An isoleucine at the end of a helix offered the binder both a hydrophobic side chain to cover and a backbone to hydrogen-bond with. It belonged to the target, an anti-sigma factor antagonist from Acidobacteriota, and the binder was a nanobody. All structures and effects described here were computed, and none was measured by experiment.

Target sequence: MGPNVEIEIRSLGEVRSLGDVKLIKLTGKITLGAAVDRLRENLDELMDNGTIRIILELSEVPMIDSSGIGLLVRCMTAAKQRGGAVKLLNPSKFTVQTLKMIGLLNLFEVFHVQDEAVASFN

Starting nanobody: QWQLVESGGGLVQAGGSLRLSCTASGFTVSTEVMGWYRQTAGNEREWVAFITSVGFTLYADSVKGRFTISRDNAKNTVYLQMNSLKPEDTAVYYCATLSYRGVRGISWGQGTPVTVSS

Predicted structure:
């Protein structure tokens, strides 16, 4: 008798290991508040544990504000200092336009095919 | 070749203000994303602020409302105005250029130390 209830789990992202590359799929808005705070904590933990090659999959991120952009820059900087990189996969048109408008787009490597993003680390 | 030279660090009391300067030679600051980073003993460098080639500014959450990045293109110089300083702001401050293309990834100056006493 009991109904099947699909519980909506609020997730900061899913992490998949692709060799020594971590693909982190993010969902929802990356804006000032709990979302940015949780993402920061998760990324810090990954990097503290030795992860330096990261793909952020952004196909389900419809919006990012200045706090979210600051976090992307922080992560990119931290990874580069360690000899790694943070790369963007499937950012929304809104996200690309925002980065372009503020002059930051050229700092990020942007991909639309996962295999190309993974291969770019070689 | 090219160089970044930071200046303006020093000892300041909590609640005080300090202005850091970063003069570039060998390249033009107005065409780059320029930024400030800081480092405390035993830690990696942490991002503080950017100014982009189109004049947008962006700040780490820990310094928003207290720090202002600016540039003077005629002097090829970037500034960091630091107000309402806290002991937690004590660090060596580095000027940097940011680029993901070519050899100009994150390139640093030698740093200028800032100490904020209580």
């Amino acid at each position: 008798m009991g109904p099947n209830v699909e519980i909506e789990i609020r997730s900061l992202g899913e992490v998949r290991s692709l060799g020594d590359v971590k693909l982190i799929k993010l969902t929802g808005k990356i804006t000032l508040g709990a979302a940015v705070d949780r993402l920061r904590e998760n990324l810090d933990e990954l990097m503290d544990n030795g992860t330096i090659r990261i793909i952020l999959e952004l196909s389900e991120v419809p919006m990012i504000d200045s706090s979210g952009i600051g976090l992307l820059v922080r992560c990119m900087t931290a990874a580069k200092q360690r000899g790694g990189a943070v790369k963007l996969l499937n950012p929304s048109k809104f996200t690309v336009q925002t980065l372009k408008m503020i002059g930051l787009l050229n700092l990020f490597e942007v991909f639309h095919v996962q295999d190309e993003a993974v291969a770019s680390f070689n | 070749q090219w160089q970044l030279v930071e200046s303006g660090g020093g000892l300041v009391q909590a609640g005080g203000s300090l202005r850091l300067s970063c003069t570039a030679s060998g390249f033009t600051v107005s065409t780059e994303v320029m930024g400030w980073y800081r480092q405390t003993a035993g830690n990696e460098r942490e991002w503080v602020a950017f100014i982009t080639s189109v004049g947008f500014t962006l700040y780490a959450d820990s310094v928003k409302g207290r720090f202002t990045i600016s540039r003077d293109n005629a002097k090829n110089t970037v500034y960091l105005q630091m107000n309402s300083l806290k002991p937690e702001d004590t660090a060596v401050y580095y000027c940097a250029t940011l680029s993901y293309r070519g050899v100009r990834g994150i390139s640093w100056g030698q740093g200028t130390p800032v100490t904020v006493s209580s």

Numbering runs sequentially along each chain and follows no antibody scheme. That isoleucine, target I102, was covered by T52, V54 and F56 of the binder's CDR2 loop, and T52 also hydrogen-bonded to its backbone. In the same loop, F50 rested on target V73 and L58 on target I69, while V33 in CDR1 met target L104 and L107. In CDR3, L98 lay against target M76 and L107, and Y100 stretched along target N106 to E109.

The framework took part too. Binder W47 covered target G70 and V73, binder Y37 and R45 hydrogen-bonded to target T77 and Q81 respectively, and binder E44 formed a salt bridge with target R82. Each mutant was made from the best design so far, initially this nanobody, and compared with it.

The first mutant, F50Y+F56V, was predicted to destabilize the complex. The two CDR2 phenylalanines had covered target V73 and I102, and the mutant could not be placed reliably on the target. A hydroxyl added near a hydrophobic surface, or a shorter side chain over the isoleucine, could each have been responsible.

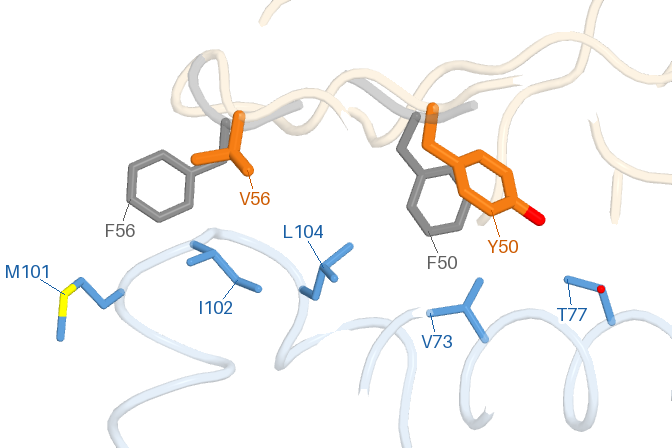
F50Y+F56V is shown with old side chains in gray, new ones in orange, and target residues including V73, I102 and L104 in blue. These views use one predicted model apiece and draw its polar contacts as dashes; the text counts only contacts that most of the models share.

With F56L+Y100N, predicted binding was reduced. The replacements removed one aromatic ring from target I102 and another from the target stretch N106 to E109. No dependable pose emerged, so lost surface coverage was only a plausible cause, and it could not be assigned to either position.

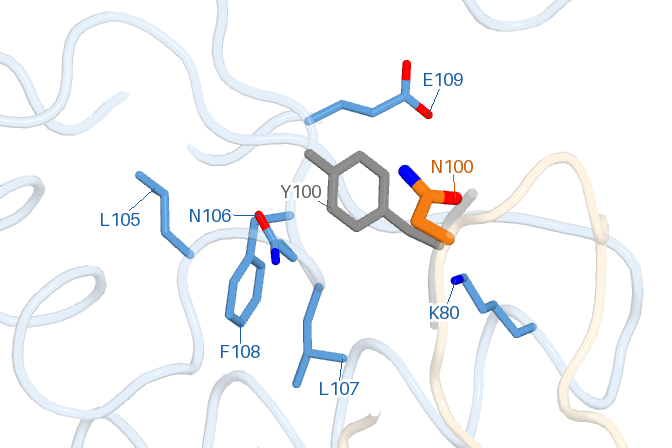
Binder Y100N is shown beside target N106, L107, F108 and E109.

L58Y+R101Q+I106L made the modelled interface deteriorate. Binder L58 had rested on target I69, while in CDR3, R101 had only grazed target N106 and I106 had leaned on target T77. The new contacts were uncertain. Tyrosine's extra bulk was one suspect, although the replacements were not separated here.

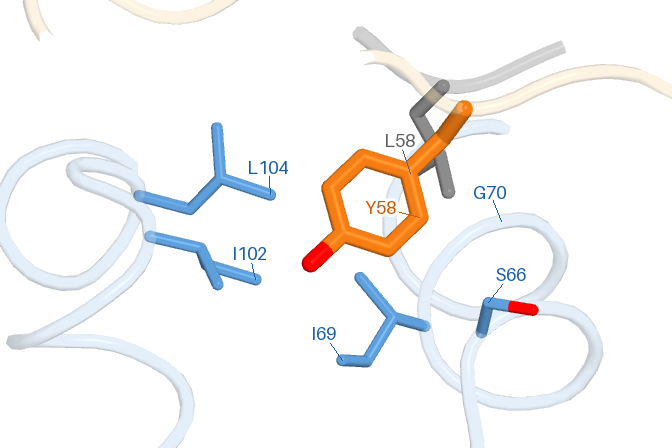
Binder L58Y is shown near target S66, I69 and G70.

V54G alone reduced predicted binding. The valine had sat against target I102, and without it the nanobody found no convincing placement. Glycine has no side chain to bury and allows more backbone motion, so the replacement may have both uncovered the isoleucine and loosened CDR2.

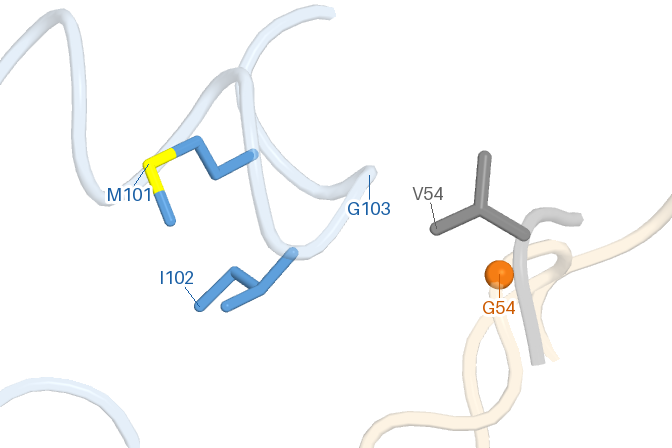
Binder V54G is shown next to target M101, I102 and G103.

The pair V54M+I106H was predicted to destabilize the complex. The original residues had touched target I102 and T77 respectively, and the positions of their successors remained unclear. Methionine kept the hydrophobic character but may have been too long or flexible, or the histidine may have caused the loss.

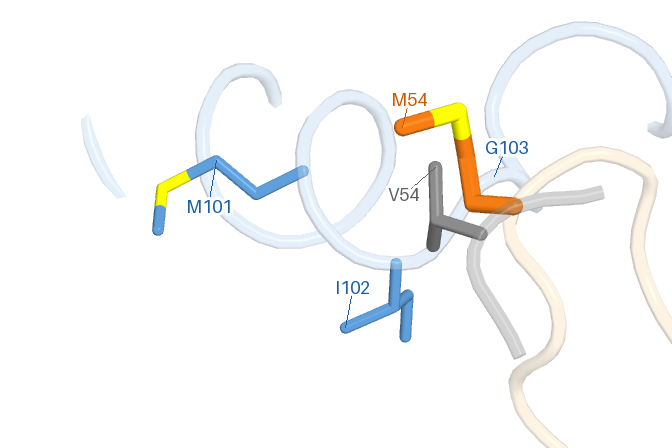
Binder V54M is shown with target I102 and its neighbours M101 and G103.

For L58T+S99L, the modelled interface deteriorated. Binder L58 had contacted target I69, and S99 in CDR3 had shared a backbone hydrogen bond with target K80. Threonine may have fallen short of the target helix, or leucine may have disturbed CDR3, but there was no trustworthy pose to distinguish the two.

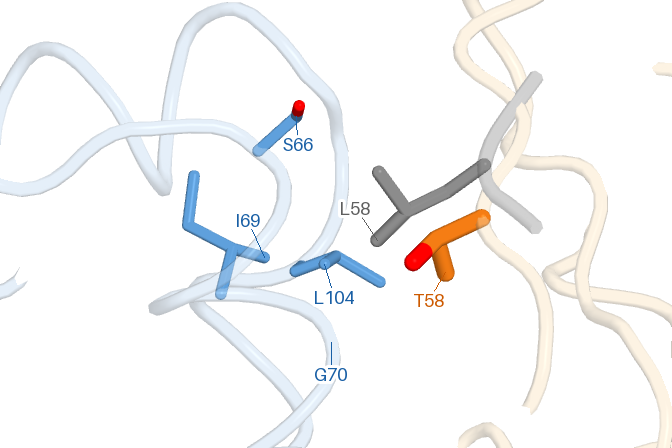
Binder L58T is shown with target S66, I69, G70 and L104.

L58N+G105D lowered predicted binding and left the nanobody's placement in doubt. Asparagine put a polar amide where leucine had met the hydrocarbon of target I69, a likely mismatch. Binder G105 had made no lasting target contact, but replacing a glycine could still have altered the shape of CDR3.

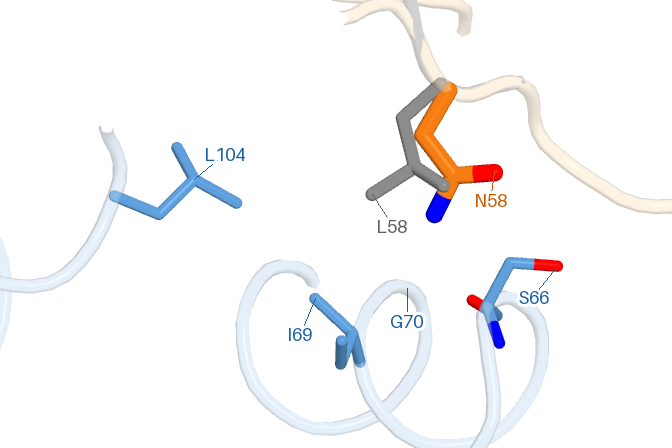
Binder L58N, laid onto the earlier design's pose, is shown near target S66, I69 and G70.

With I106L alone, predicted binding was essentially unchanged. Leucine lay against target T77 as isoleucine had, suggesting that this contact was indifferent to where the side chain branched. It also made I106L an unlikely cause of the loss in L58Y+R101Q+I106L. The starting nanobody remained the best design so far.

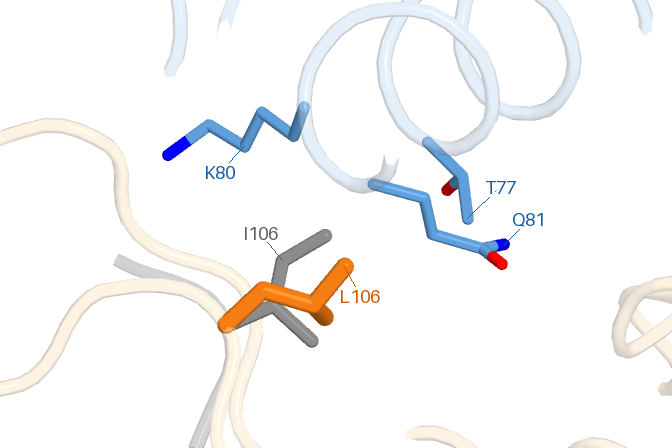
Binder I106L is shown beside target T77, K80 and Q81.

L58W was predicted to destabilize the complex. Leucine had fitted against target I69, whereas the tryptophan mutant yielded no reliable arrangement. Because this replacement came alone, it suggested that hydrophobicity was not enough at this position, and that a large, rigid ring fitted poorly against the target helix.

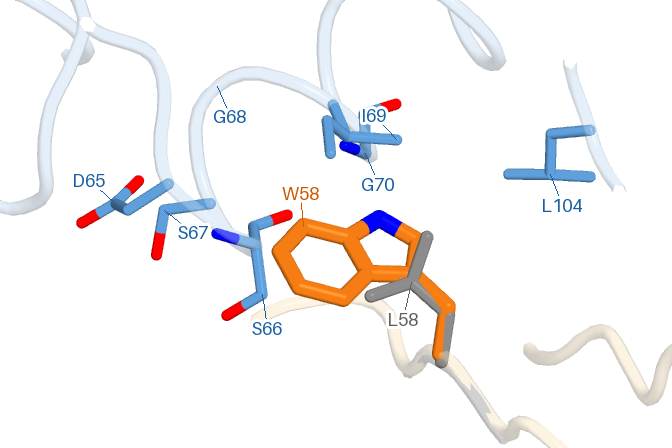
Binder L58W, laid onto the earlier design's pose, is shown along target D65 to G70.

When V54G+I106L was tried, the modelled interface deteriorated. Whether anything replaced the old contacts with target I102 and T77 could not be established. Both replacements had been tried singly, however, and the simplest reading was that the neutral leucine could not make up for the missing valine.

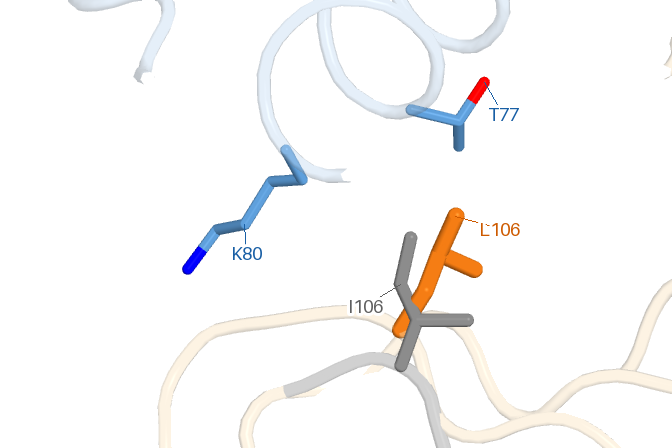
Binder I106L is shown with target T77 and K80.

F50I improved predicted binding. Phenylalanine had touched target V73, while isoleucine reached both V73 and L104 of the target. Its compact, branched shape probably nestled better between these aliphatic side chains, enough to outweigh a contact lost between binder Y100 and target F108. This mutant became the best design so far.

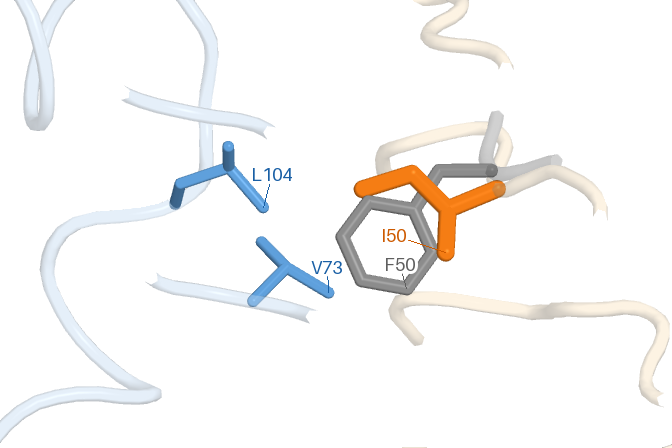
Binder F50I is shown with target V73 and L104.

On that background, I50L+L58Y+I106R was predicted to destabilize the complex. Binder L50 kept target V73 but lost L104, and binder R106 gave up target T77. Where binder L58 had met target S66 and I69, the tyrosine spread over I69, G70, V73 and L104.

The effects travelled further. Binder Y37 and W47 gained contacts, and binder Y100 formed a backbone hydrogen bond with target N106, but binder V33, W47 and T52 lost their packing against target L104, G70 and I102 respectively. Looser packing around the hydrophobic patch may have outweighed the gains. None of these replacements was kept.

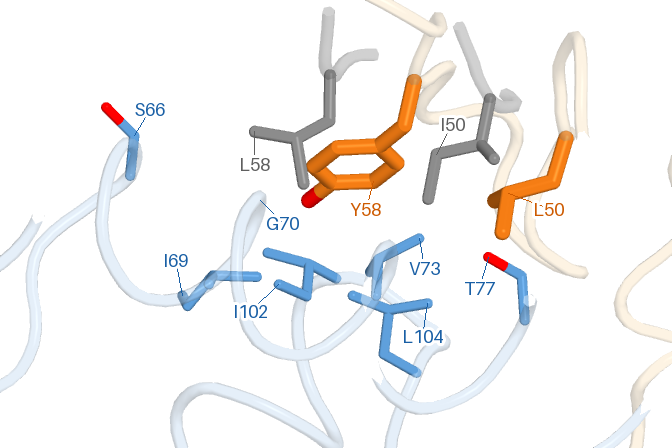
Binder I50L+L58Y is shown among target I69, G70, V73 and L104.

V54G, now added to the F50I design, sharply reduced predicted binding. The side chain that had covered target I102 was gone, and again no credible pose was found. A loss on both backgrounds strengthened the inference that the valine helped hold CDR2 against the end of that helix.

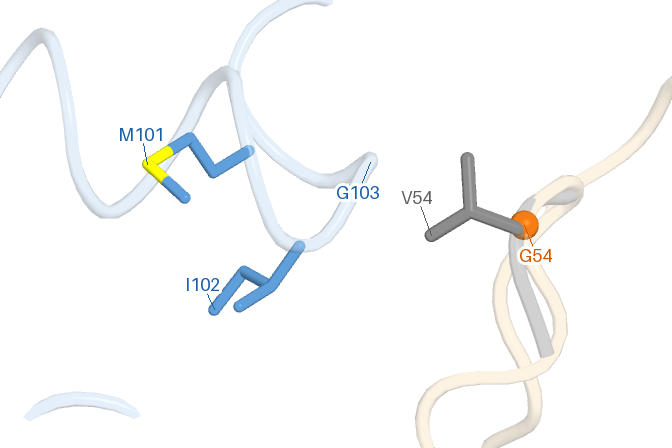
Binder V54G, laid onto the earlier design's pose, is shown by target M101, I102 and G103.

With I106D, the modelled interface improved. Isoleucine had rested on target T77, but aspartate made no persistent target contact, and binder W108 also lost its contact with target Q81. The contacts did not explain the gain. A negative charge might have suited a target helix carrying R74, K80 and R82, although the aspartate formed no steady salt bridge. I106D was carried forward with F50I.

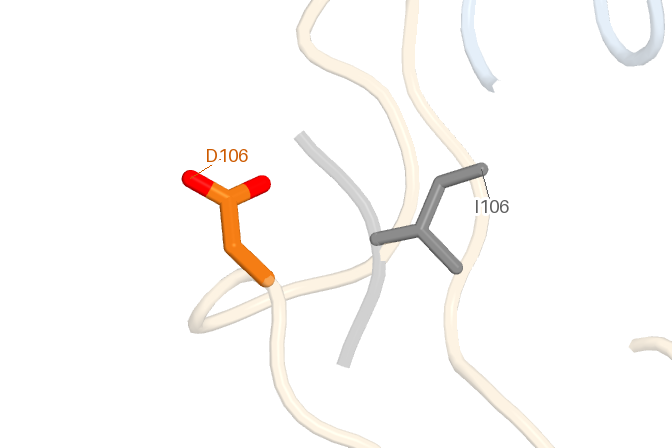
Binder I106D is shown with the old binder laid onto the new pose and no target residue close enough to draw.

T52S+S99D was predicted to stabilize the complex. Binder S52 kept the hydrogen bond to the backbone of target I102 and stayed against target G103 and L104, losing the threonine's packing on I102. The hydroxyl therefore seemed to matter more than the methyl group.

Binder S99 by then only brushed target N106 and L107, as did the aspartate, and binder L58 lost a contact with target G70. No new contact accounted for the improvement, and neither replacement could be credited alone. Both joined the best design so far.

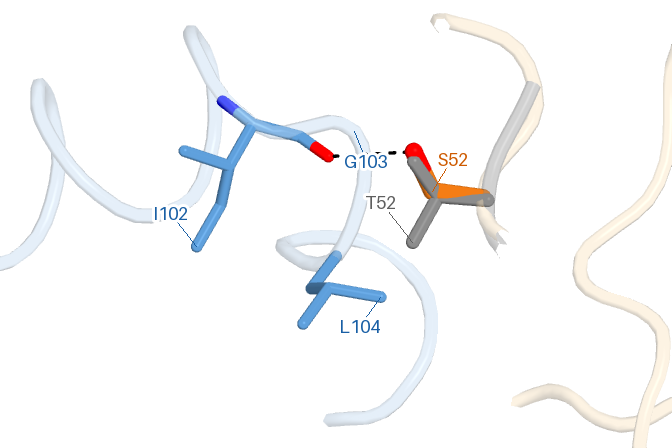
Binder T52S is shown against target I102, G103 and L104.

For E32Y+L98G+Y100I, predicted binding was improved, and all three replacements were kept. Position 32 in CDR1 had no stable target contact before or after. Binder L98 had pressed on target L107, whereas glycine only skimmed N106 and L107.

Binder I100 retained the backbone-to-backbone hydrogen bond that the tyrosine had been making with target N106, along with its contacts to target F108 and E109, and added packing on target N106 and L107. Removing the leucine may have let the isoleucine settle closer, but the replacements were not tested separately.

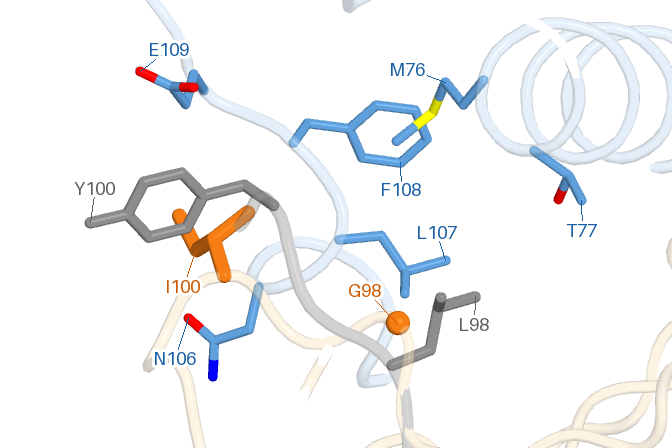
Binder L98G+Y100I is shown with target M76, T77 and N106 to E109.

This mutant was the best design overall. It carried E32Y+F50I+T52S+L98G+S99D+Y100I+I106D, its interface was modelled with confidence, and its predicted binding was greatly improved over the start.

Final nanobody: QWQLVESGGGLVQAGGSLRLSCTASGFTVSTYVMGWYRQTAGNEREWVAIISSVGFTLYADSVKGRFTISRDNAKNTVYLQMNSLKPEDTAVYYCATGDIRGVRGDSWGQGTPVTVSS

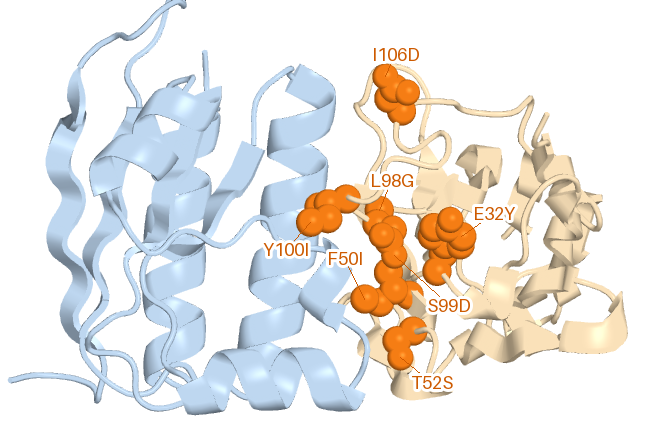
The whole final complex is shown with the target in pale blue, the binder in pale orange and the side chains that differ from the start as orange spheres.

Taken together, the predictions favored close hydrophobic coverage of target I69, V73, I102, L104 and L107. In the binder, that meant isoleucine at 50 against target L104, valine at 54 and the retained phenylalanine at 56 over target I102, and leucine at 58 against target S66 and I69. A small hydroxyl side chain at binder position 52 supplied the hydrogen bond to the target I102 backbone. Binder V33, Y37, E44, R45 and W47 completed the interface, including the salt bridge to target R82, but they were never varied.

In CDR3, the predictions favored glycine at 98 together with isoleucine at 100, which lay along target N106 to E109 with a backbone hydrogen bond. Aspartate was accommodated at binder position 99 and preferred at 106, where a hydrophobic contact was dispensable. The clearest things to avoid were glycine at binder position 54 and tryptophan at 58. Every other mutant that replaced binder F56 or L58 also had reduced predicted binding, although each carried additional replacements that may have shared the blame.